# Refining a Three-Helix Minibinder Against an RNI-like Protein

The target is an RNI-like protein from Glomeraceae, and the sequence used here may be one domain of it. The binder is an 80-residue minibinder. Structures and binding effects alike come from a prediction model's scoring of the interface; nothing here is measured in the laboratory.

Target sequence: MKIICEKQKSLFGTKPFYYLNVTHLEIPRYWQLSDKKIKHITHLFPNIIHLNLNDSMGFSDKTLNRIAESYPNLKYLNLGFNYRRVDDTGLITDKGLYAIANSCYKLEYLDISFRIEFSEESICNIIHSCLKLQALHIQGCRITYKTIRETRLYLKLKYFGITRGWDRSNYS

Starting design: SEDEEWKDVAAFARELMQPYLKSLYDKGTYTQAEADAISADIDSLYAQAQAVLANNRLSSAEKKGQVLELLQEMLARVEQ

Predicted structure:
């Protein structure tokens, strides 16, 4: 777990006071990260630009919608896993990813690796909407050659994670 | 209710800050004496947030504002 914040000094009358503005939050491997807990995060930390939930679970499309609503300036989003998984919950769907694409268009980094919930169509919508992407990790996602072609047409990635032999350490 | 929601938010803030403090101690950011003092400060600020939420003389808006200030102080103690 990692937190990065900027001290904000606010003057009201003659009294200075500090306001901590959390911009980076990392909560990896949190097994019971419910939609309610994500709602609390948005109340505590309204100005996040870097959100890493790698290997975390328990949330639904409600969380993706809330991220889209709360963090339109998001630059970094990791919702991916480091391992193959089966999802039969139906909690996360293309609707959540469309919400991210439509609101978080400043994204520079997206990891949805092993998120088999997402269709190729929703992944391509990210590619068309998030034109500032420098890193896209979609290892284990349901894609075809179409995704590779669309990526080359619309994006100039520094890092493109699409196969098991291409882990994040090779791209830094 | 709104007061119950902020009780849950305060509890979750404590649930985040104690493991975060432990991670900073494990990395060598704090001595054990410093980490113990900060841990006690987290629990004290949490108890103060619960007292604010139980204060019948405060409106829900006043409770929210004071709880947020206490939770900001909780983060400040961990980030000192």
């Amino acid at each position: 777990m990692k937190i990065i914040c900027e001290k904000q000094k606010s003057l009201f009358g003659t009294k200075p006071f500090y306001y901590l503005n959390v911009t980076h939050l990392e909560i990896p491997r949190y097994w019971q990260l419910s939609d309610k807990k994500i709602k609390h995060i948005t109340h505590l930390f309204p100005n996040i630009i870097h959100l890493n939930l790698n290997d975390s679970m328990g949330f639904s499309d409600k969380t993706l919608n809330r991220i889209a609503e709360s963090y339109p300036n998001l630059k970094y989003l990791n919702l991916g896993f480091n391992y193959r998984r089966v999802d039969d919950t139906g909690l996360i769907t293309d609707k959540g990813l469309y919400a991210i694409a439509n609101s978080c268009y400043k994204l520079e980094y997206l990891d949805i690796s092993f998120r088999i919930e997402f269709s190729e169509e929703s992944i391509c919508n990210i590619i068309h909407s998030c034109l500032k992407l420098q890193a896209l990790h979609i290892q284990g996602c349901r894609i075809t050659y179409k995704t590779i072609r669309e990526t080359r047409l619309y994006l100039k990635l520094k890092y493109f994670g699409i196969t098991r032999g291409w882990d994040r350490s090779n791209y830094s | 209710s709104e007061d119950e929601e902020w009780k849950d938010v305060a509890a979750f803030a404590r649930e985040l800050m104690q493991p975060y403090l432990k991670s900073l101690y494990d990395k060598g950011t704090y001595t054990q004496a410093e980490a113990d003092a900060i841990s006690a400060d987290i629990d004290s600020l949490y108890a103060q947030a619960q007292a604010v939420l139980a204060n019948n003389r405060l409106s829900s808006a006043e409770k929210k504002g004071q709880v947020l200030e206490l939770l900001q102080e909780m983060l400040a103690r961990v980030e000192q």

The starting design meets the target through its first and third helices. Helix 1 lies along a target helix that offers Lys36, Lys37, Lys39, His40, Ile41, His43 and Leu44, a surface that mixes positive charge with nonpolar patches. On the binder's side, Glu5 and Asp8 form salt bridges with Lys39 and Lys36, while Glu15 pairs with Lys37 and hydrogen-bonds to Tyr30. Between these acids, Trp6, Val9, Phe12 and Ala13 cover His43, His40, Lys37, Ile41 and Leu44. Further along, Leu16 and Tyr20 reach the target's first residues, Met1 to Ile3. Helix 3 runs beside the target's strands, where Gln72 hydrogen-bonds to the backbone of Leu20, Leu75 rests against Leu20, and Glu79 sits against Cys5.

Each variant below is compared with the parent, the best design so far. An edit is carried forward only if it is predicted to improve on the parent.

## L75F

Leu75 is on helix 3, where it makes nonpolar contact with the target's Leu20. The edit swaps it for a larger, aromatic side chain.

This variant is predicted to weaken binding, so the parent is unchanged. Phe75 turns up against Leu44 and Phe45 instead of Leu20. Phe12 gains contact with Leu44 and Ala76 with Leu20, but Gln72 loses its hydrogen bond to the Leu20 backbone and Asp8 loses some of its contact with Lys36. A likely reason is that the bulkier ring disturbs neighboring contacts that matter more than those it gains.

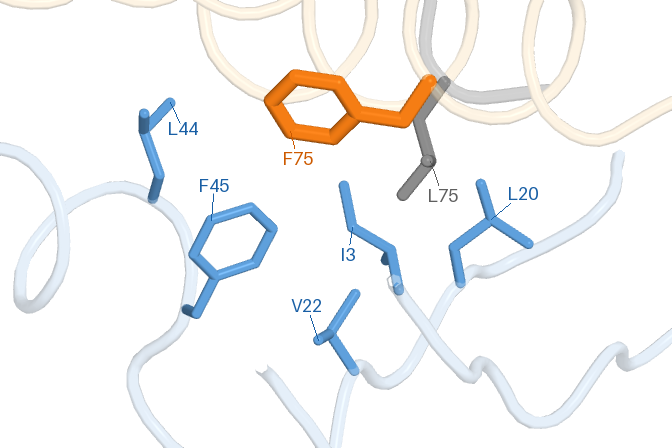
Close-up of L75F, with the old side chain in gray, the new one in orange and the target's Ile3, Leu20, Val22, Leu44 and Phe45 in blue. Here and below, any dashes link polar atoms that lie close in one sampled model; the discussion ignores those that don't recur across predictions.

## Q72F

Gln72, also on helix 3, hydrogen-bonds through its side chain to the backbone of the target's Leu20. The edit replaces this polar group with an aromatic one.

Binding is predicted to weaken greatly, and the parent stays. The model does not settle on a position for Phe72, so its contacts cannot be read. Phenylalanine's side chain cannot hydrogen-bond as glutamine's does, which probably accounts for at least part of the loss.

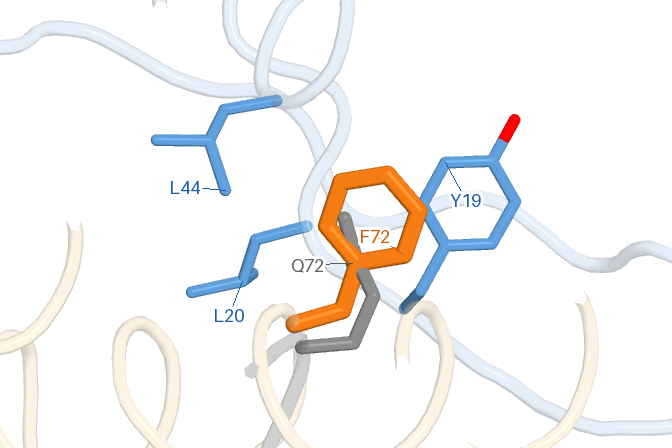
Close-up of Q72F, with the target's Tyr19, Leu20 and Leu44.

## N55D

Asn55 lies in a loop of the binder and has no lasting contact with the target. The edit introduces a negative charge at nearly the same size.

The model expects binding to stay about the same, and the edit is not carried forward. Asp55 does not engage the target either, so the lack of effect is probably a matter of position.

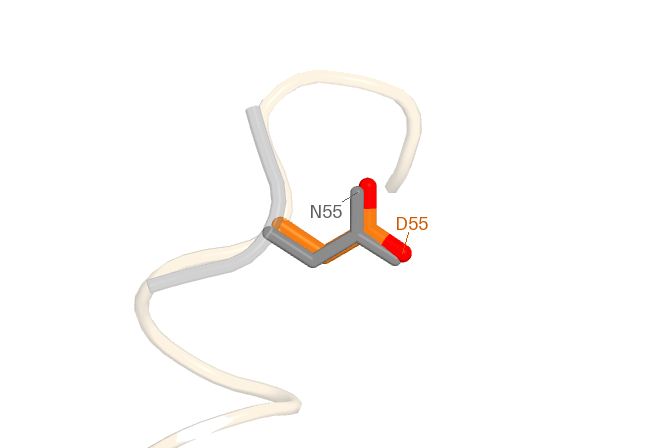
Close-up of N55D, where no target residue is close enough to be drawn.

## D8Y

Asp8 on helix 1 sits against the target's Lys36 and forms a salt bridge with it. The edit trades a small acid for a large, uncharged aromatic residue.

A large predicted loss of binding follows, and the parent is kept. Tyr8 has no reliably modelled placement. Without a negative charge it cannot form the salt bridge to Lys36, which is the likeliest cause.

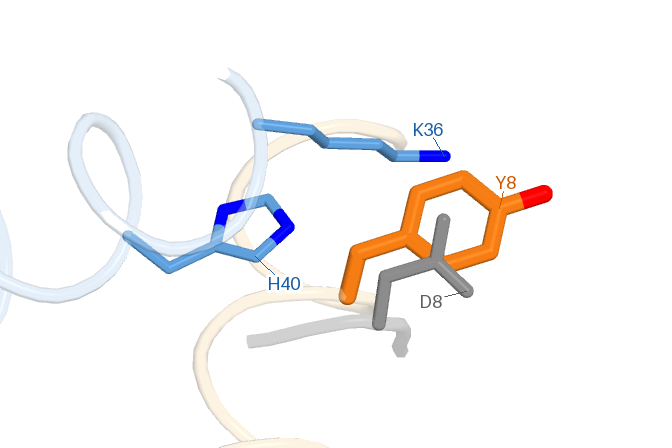
Close-up of D8Y, with the target's Lys36 and His40.

## W6L

Trp6, near the start of helix 1, lies against the target's His43. The edit keeps the residue nonpolar but removes the broad aromatic ring.

This variant is predicted to weaken binding, and the parent does not change. Leu6 makes no lasting contact with the target. The smaller side chain probably cannot cover His43 as tryptophan does.

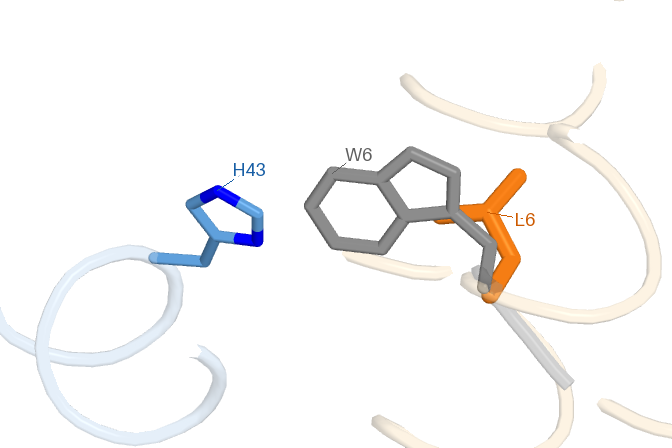
Close-up of W6L, with the target's His43.

## L71A

Leu71 is on helix 3, at the margin of the interface, with only slight contact with the target's Leu44. The edit shortens it to alanine.

The model predicts that this strengthens binding by a large margin, so L71A is carried forward into the new parent. Ala71 has the same slight contact with Leu44 as leucine had, so the contacts do not explain the gain.

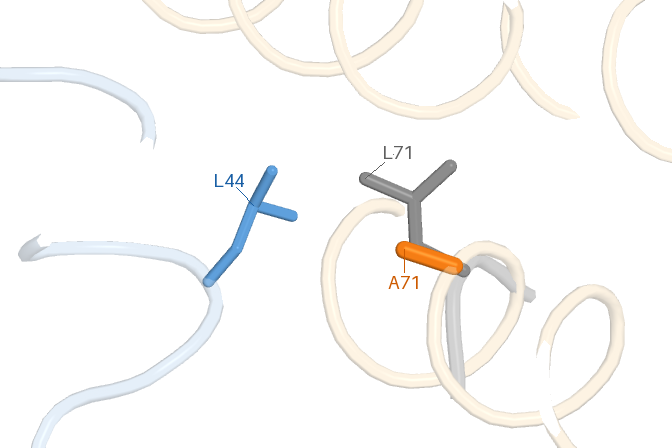
Close-up of L71A, with the target's Leu44.

## F12N

Phe12 is near the middle of helix 1, against the target's Lys37, His40 and Ile41. The edit replaces a large nonpolar side chain with a small polar one.

Binding is predicted to weaken greatly, and the L71A parent stands. Asn12 keeps only the contact with His40. Elsewhere, Glu5 loses a hydrogen bond to His43 and Glu15 loses one to Tyr30. Asparagine probably offers too little nonpolar surface here.

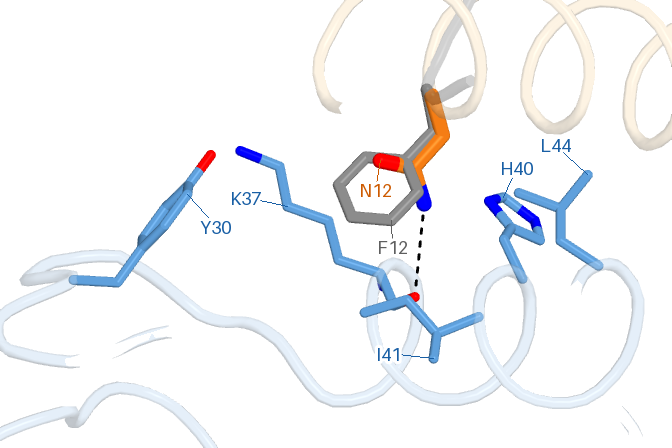
Close-up of F12N, with the target's Tyr30, Lys37, His40, Ile41 and Leu44.

## L68D

Leu68, on helix 3, lightly touches the target's His43 and Leu44. The edit puts a negative charge in place of a nonpolar side chain.

Predicted binding falls sharply, leaving the parent as it was. Asp68 retains a faint contact with His43 but none with Leu44, and Glu5 loses its hydrogen bond to His43. A charged group is likely a poor neighbor for Leu44.

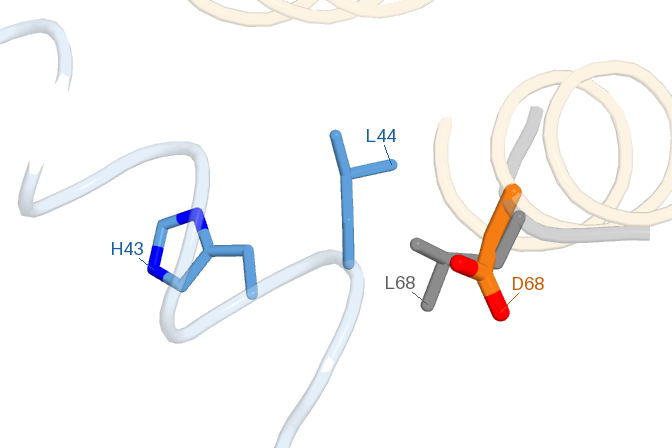
Close-up of L68D, with the target's His43 and Leu44.

## E79V

Glu79, near the end of helix 3, rests against the target's Cys5 and Leu20 in the current parent. The edit replaces its charge with a compact nonpolar group.

There is no clear predicted change in binding, and the edit is not adopted. Val79 keeps Cys5 but gives up Leu20. Glu79 has no salt bridge here, so losing its charge probably costs little.

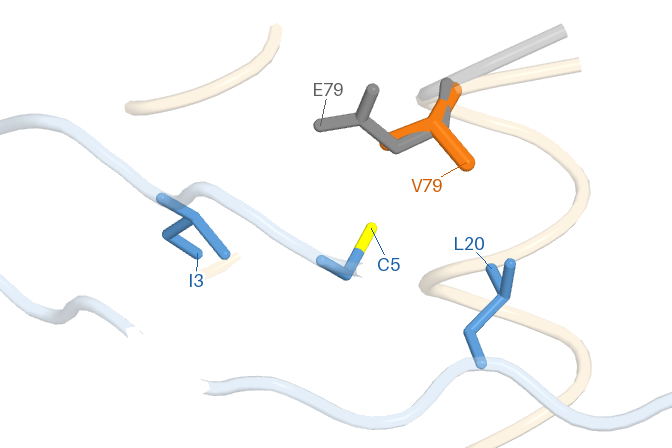
Close-up of E79V, with the target's Ile3, Cys5 and Leu20.

## D8I

This edit returns to Asp8, which in the parent contacts the target's Lys36 and His40 and holds its salt bridge with Lys36. Isoleucine is nonpolar and smaller than the tyrosine tried earlier.

The variant is predicted to weaken binding greatly, and the parent remains. Ile8 still touches His40, but its contact with Lys36 is gone, as is the hydrogen bond from Glu5 to His43. Both uncharged replacements at this position do badly, which suggests that the negative charge facing Lys36 matters.

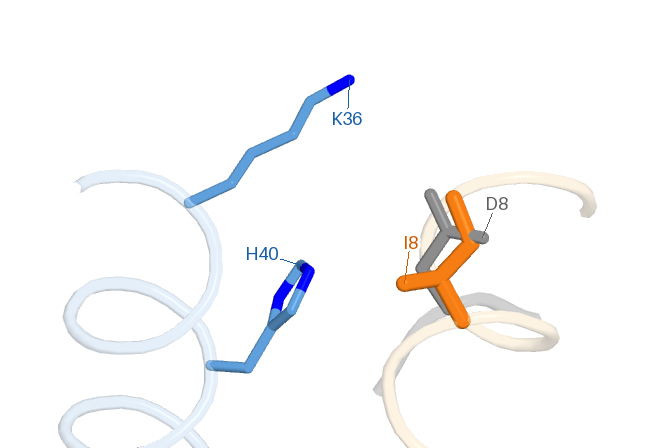
Close-up of D8I, with the target's Lys36 and His40.

## F12L

Phe12 again starts out against the target's Lys37, His40 and Ile41. This time the replacement stays nonpolar but has no aromatic ring.

Predicted binding holds steady, so the parent keeps its phenylalanine. Leu12 preserves all three contacts and adds Leu44. Set beside the asparagine variant, this suggests that the site needs nonpolar bulk more than aromaticity.

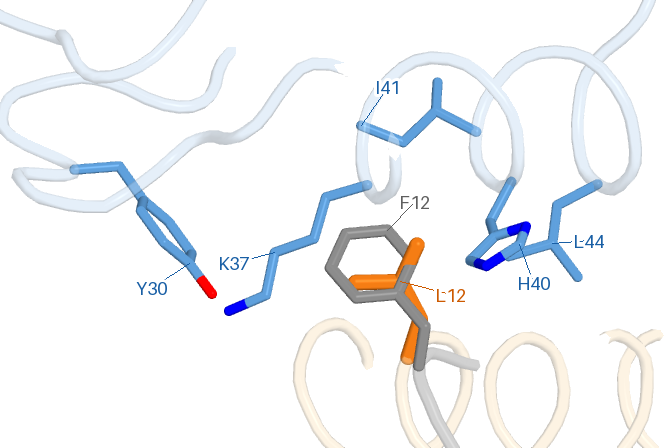
Close-up of F12L, with the target's Tyr30, Lys37, His40, Ile41 and Leu44.

## Q72N

In the parent, Gln72 touches the target's Leu20 and hydrogen-bonds to its backbone. Asparagine carries the same amide group on a shorter side chain.

The model expects much weaker binding, and the parent is retained. Asn72 hydrogen-bonds to the backbone of Tyr19 instead, and Ala71 and Leu75 also move onto Tyr19. Meanwhile Trp6 loses His43, Ala13 loses Leu44 and Leu75 loses Leu20. The shorter side chain probably cannot keep the original partner without a wider shift.

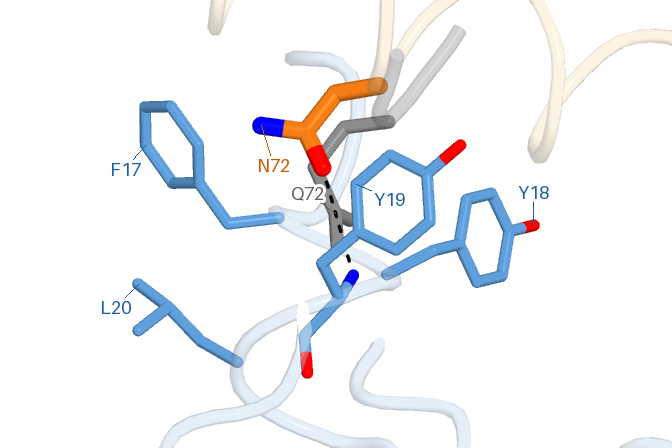
Close-up of Q72N, with the target's Phe17, Tyr18, Tyr19 and Leu20.

## L16A

Leu16 on helix 1 fits against the target's Met1 and Phe45, both nonpolar. The edit cuts it back to alanine.

A large loss of binding is predicted, and the parent goes on unaltered. Ala16 is not placed with confidence. It has much less nonpolar surface to offer Met1 and Phe45, which is the probable reason.

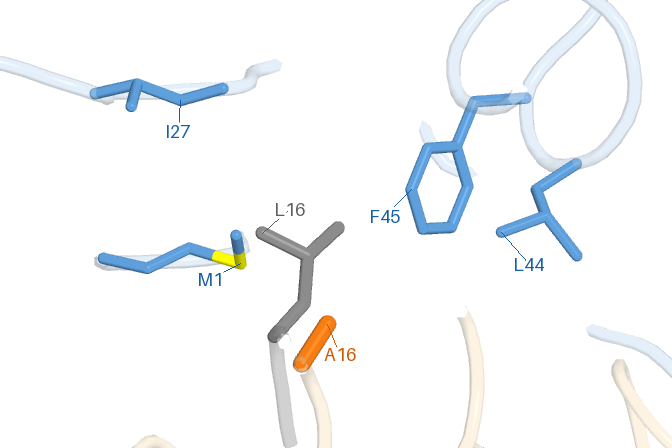
Close-up of L16A, with the target's Met1, Ile27, Leu44 and Phe45.

## Q72H

Gln72 is tested once more, starting from the same contact and hydrogen bond to the target's Leu20. Histidine can also hydrogen-bond, but through a ring.

This variant is predicted to weaken binding, so glutamine stays in the parent. His72 hydrogen-bonds to the backbone of Leu44 rather than Leu20. Leu68 gains contact with Leu44, while Glu79 loses Leu20. As with the other replacements here, the loss of the Leu20 hydrogen bond is a plausible cause.

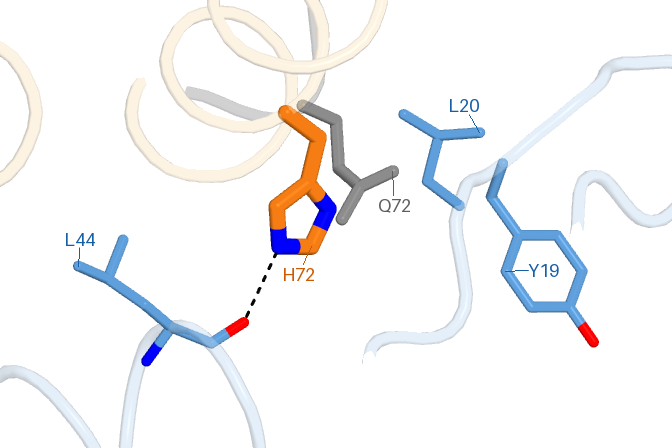
Close-up of Q72H, with the target's Tyr19, Leu20 and Leu44.

## P19R

Pro19, on helix 1, only grazes the target's Met1. The edit brings in a long, positively charged side chain.

Binding is predicted to strengthen, and P19R joins L71A in the parent. Arg19 lies against both Met1 and Tyr30. Leu16 adds Ile27, Ser23 meets Met1 and Leu68 meets Leu44, although Glu15 loses its salt bridge with Lys37 and Glu79 its contact with Leu20. Arginine's greater length probably helps it reach Tyr30.

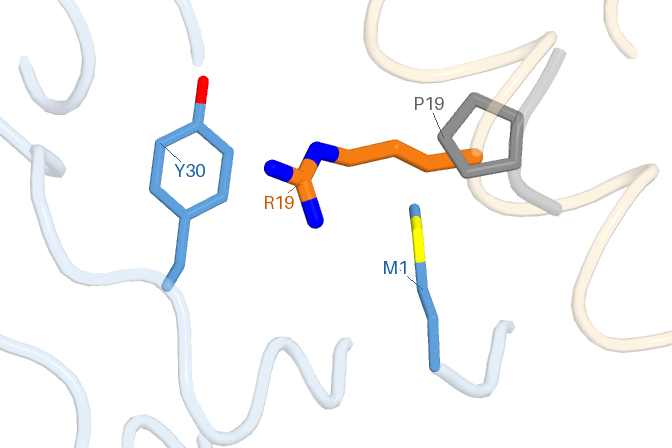
Close-up of P19R, with the target's Met1 and Tyr30.

## The final design

The best design carries L71A/P19R and is predicted to bind far better than the starting design.

Final design: SEDEEWKDVAAFARELMQRYLKSLYDKGTYTQAEADAISADIDSLYAQAQAVLANNRLSSAEKKGQVLELAQEMLARVEQ

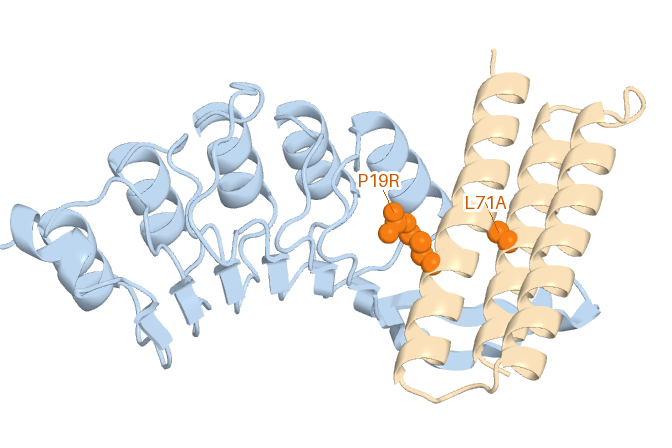
The whole final complex, with the target in pale blue, the binder in pale orange and the side chains that differ from the start as orange spheres.

## What this target wants from a binder

The predictions favor a binder whose first helix matches the target's mix of positive charge and nonpolar surface. Position 8 calls for an acid facing Lys36, since both uncharged replacements fare much worse. Glu5, next to Lys39 and His43, looks well suited but was never varied. Position 6 favors tryptophan over leucine against His43. Position 12 needs nonpolar bulk, with phenylalanine and leucine about equal and asparagine much worse. Position 16 wants more nonpolar surface than alanine provides, and position 19 gains from arginine beside Met1 and Tyr30.

On helix 3, position 72 is the most exacting: phenylalanine, asparagine and histidine all lose to glutamine, which hydrogen-bonds to the Leu20 backbone. Leucine is preferred to phenylalanine at position 75, and an acid is best avoided at position 68, near Leu44. Alanine at position 71 brings a large predicted gain that the contacts leave unexplained, so it is a weak basis for a general rule. Positions 55 and 79 tolerate the single edit tried at each.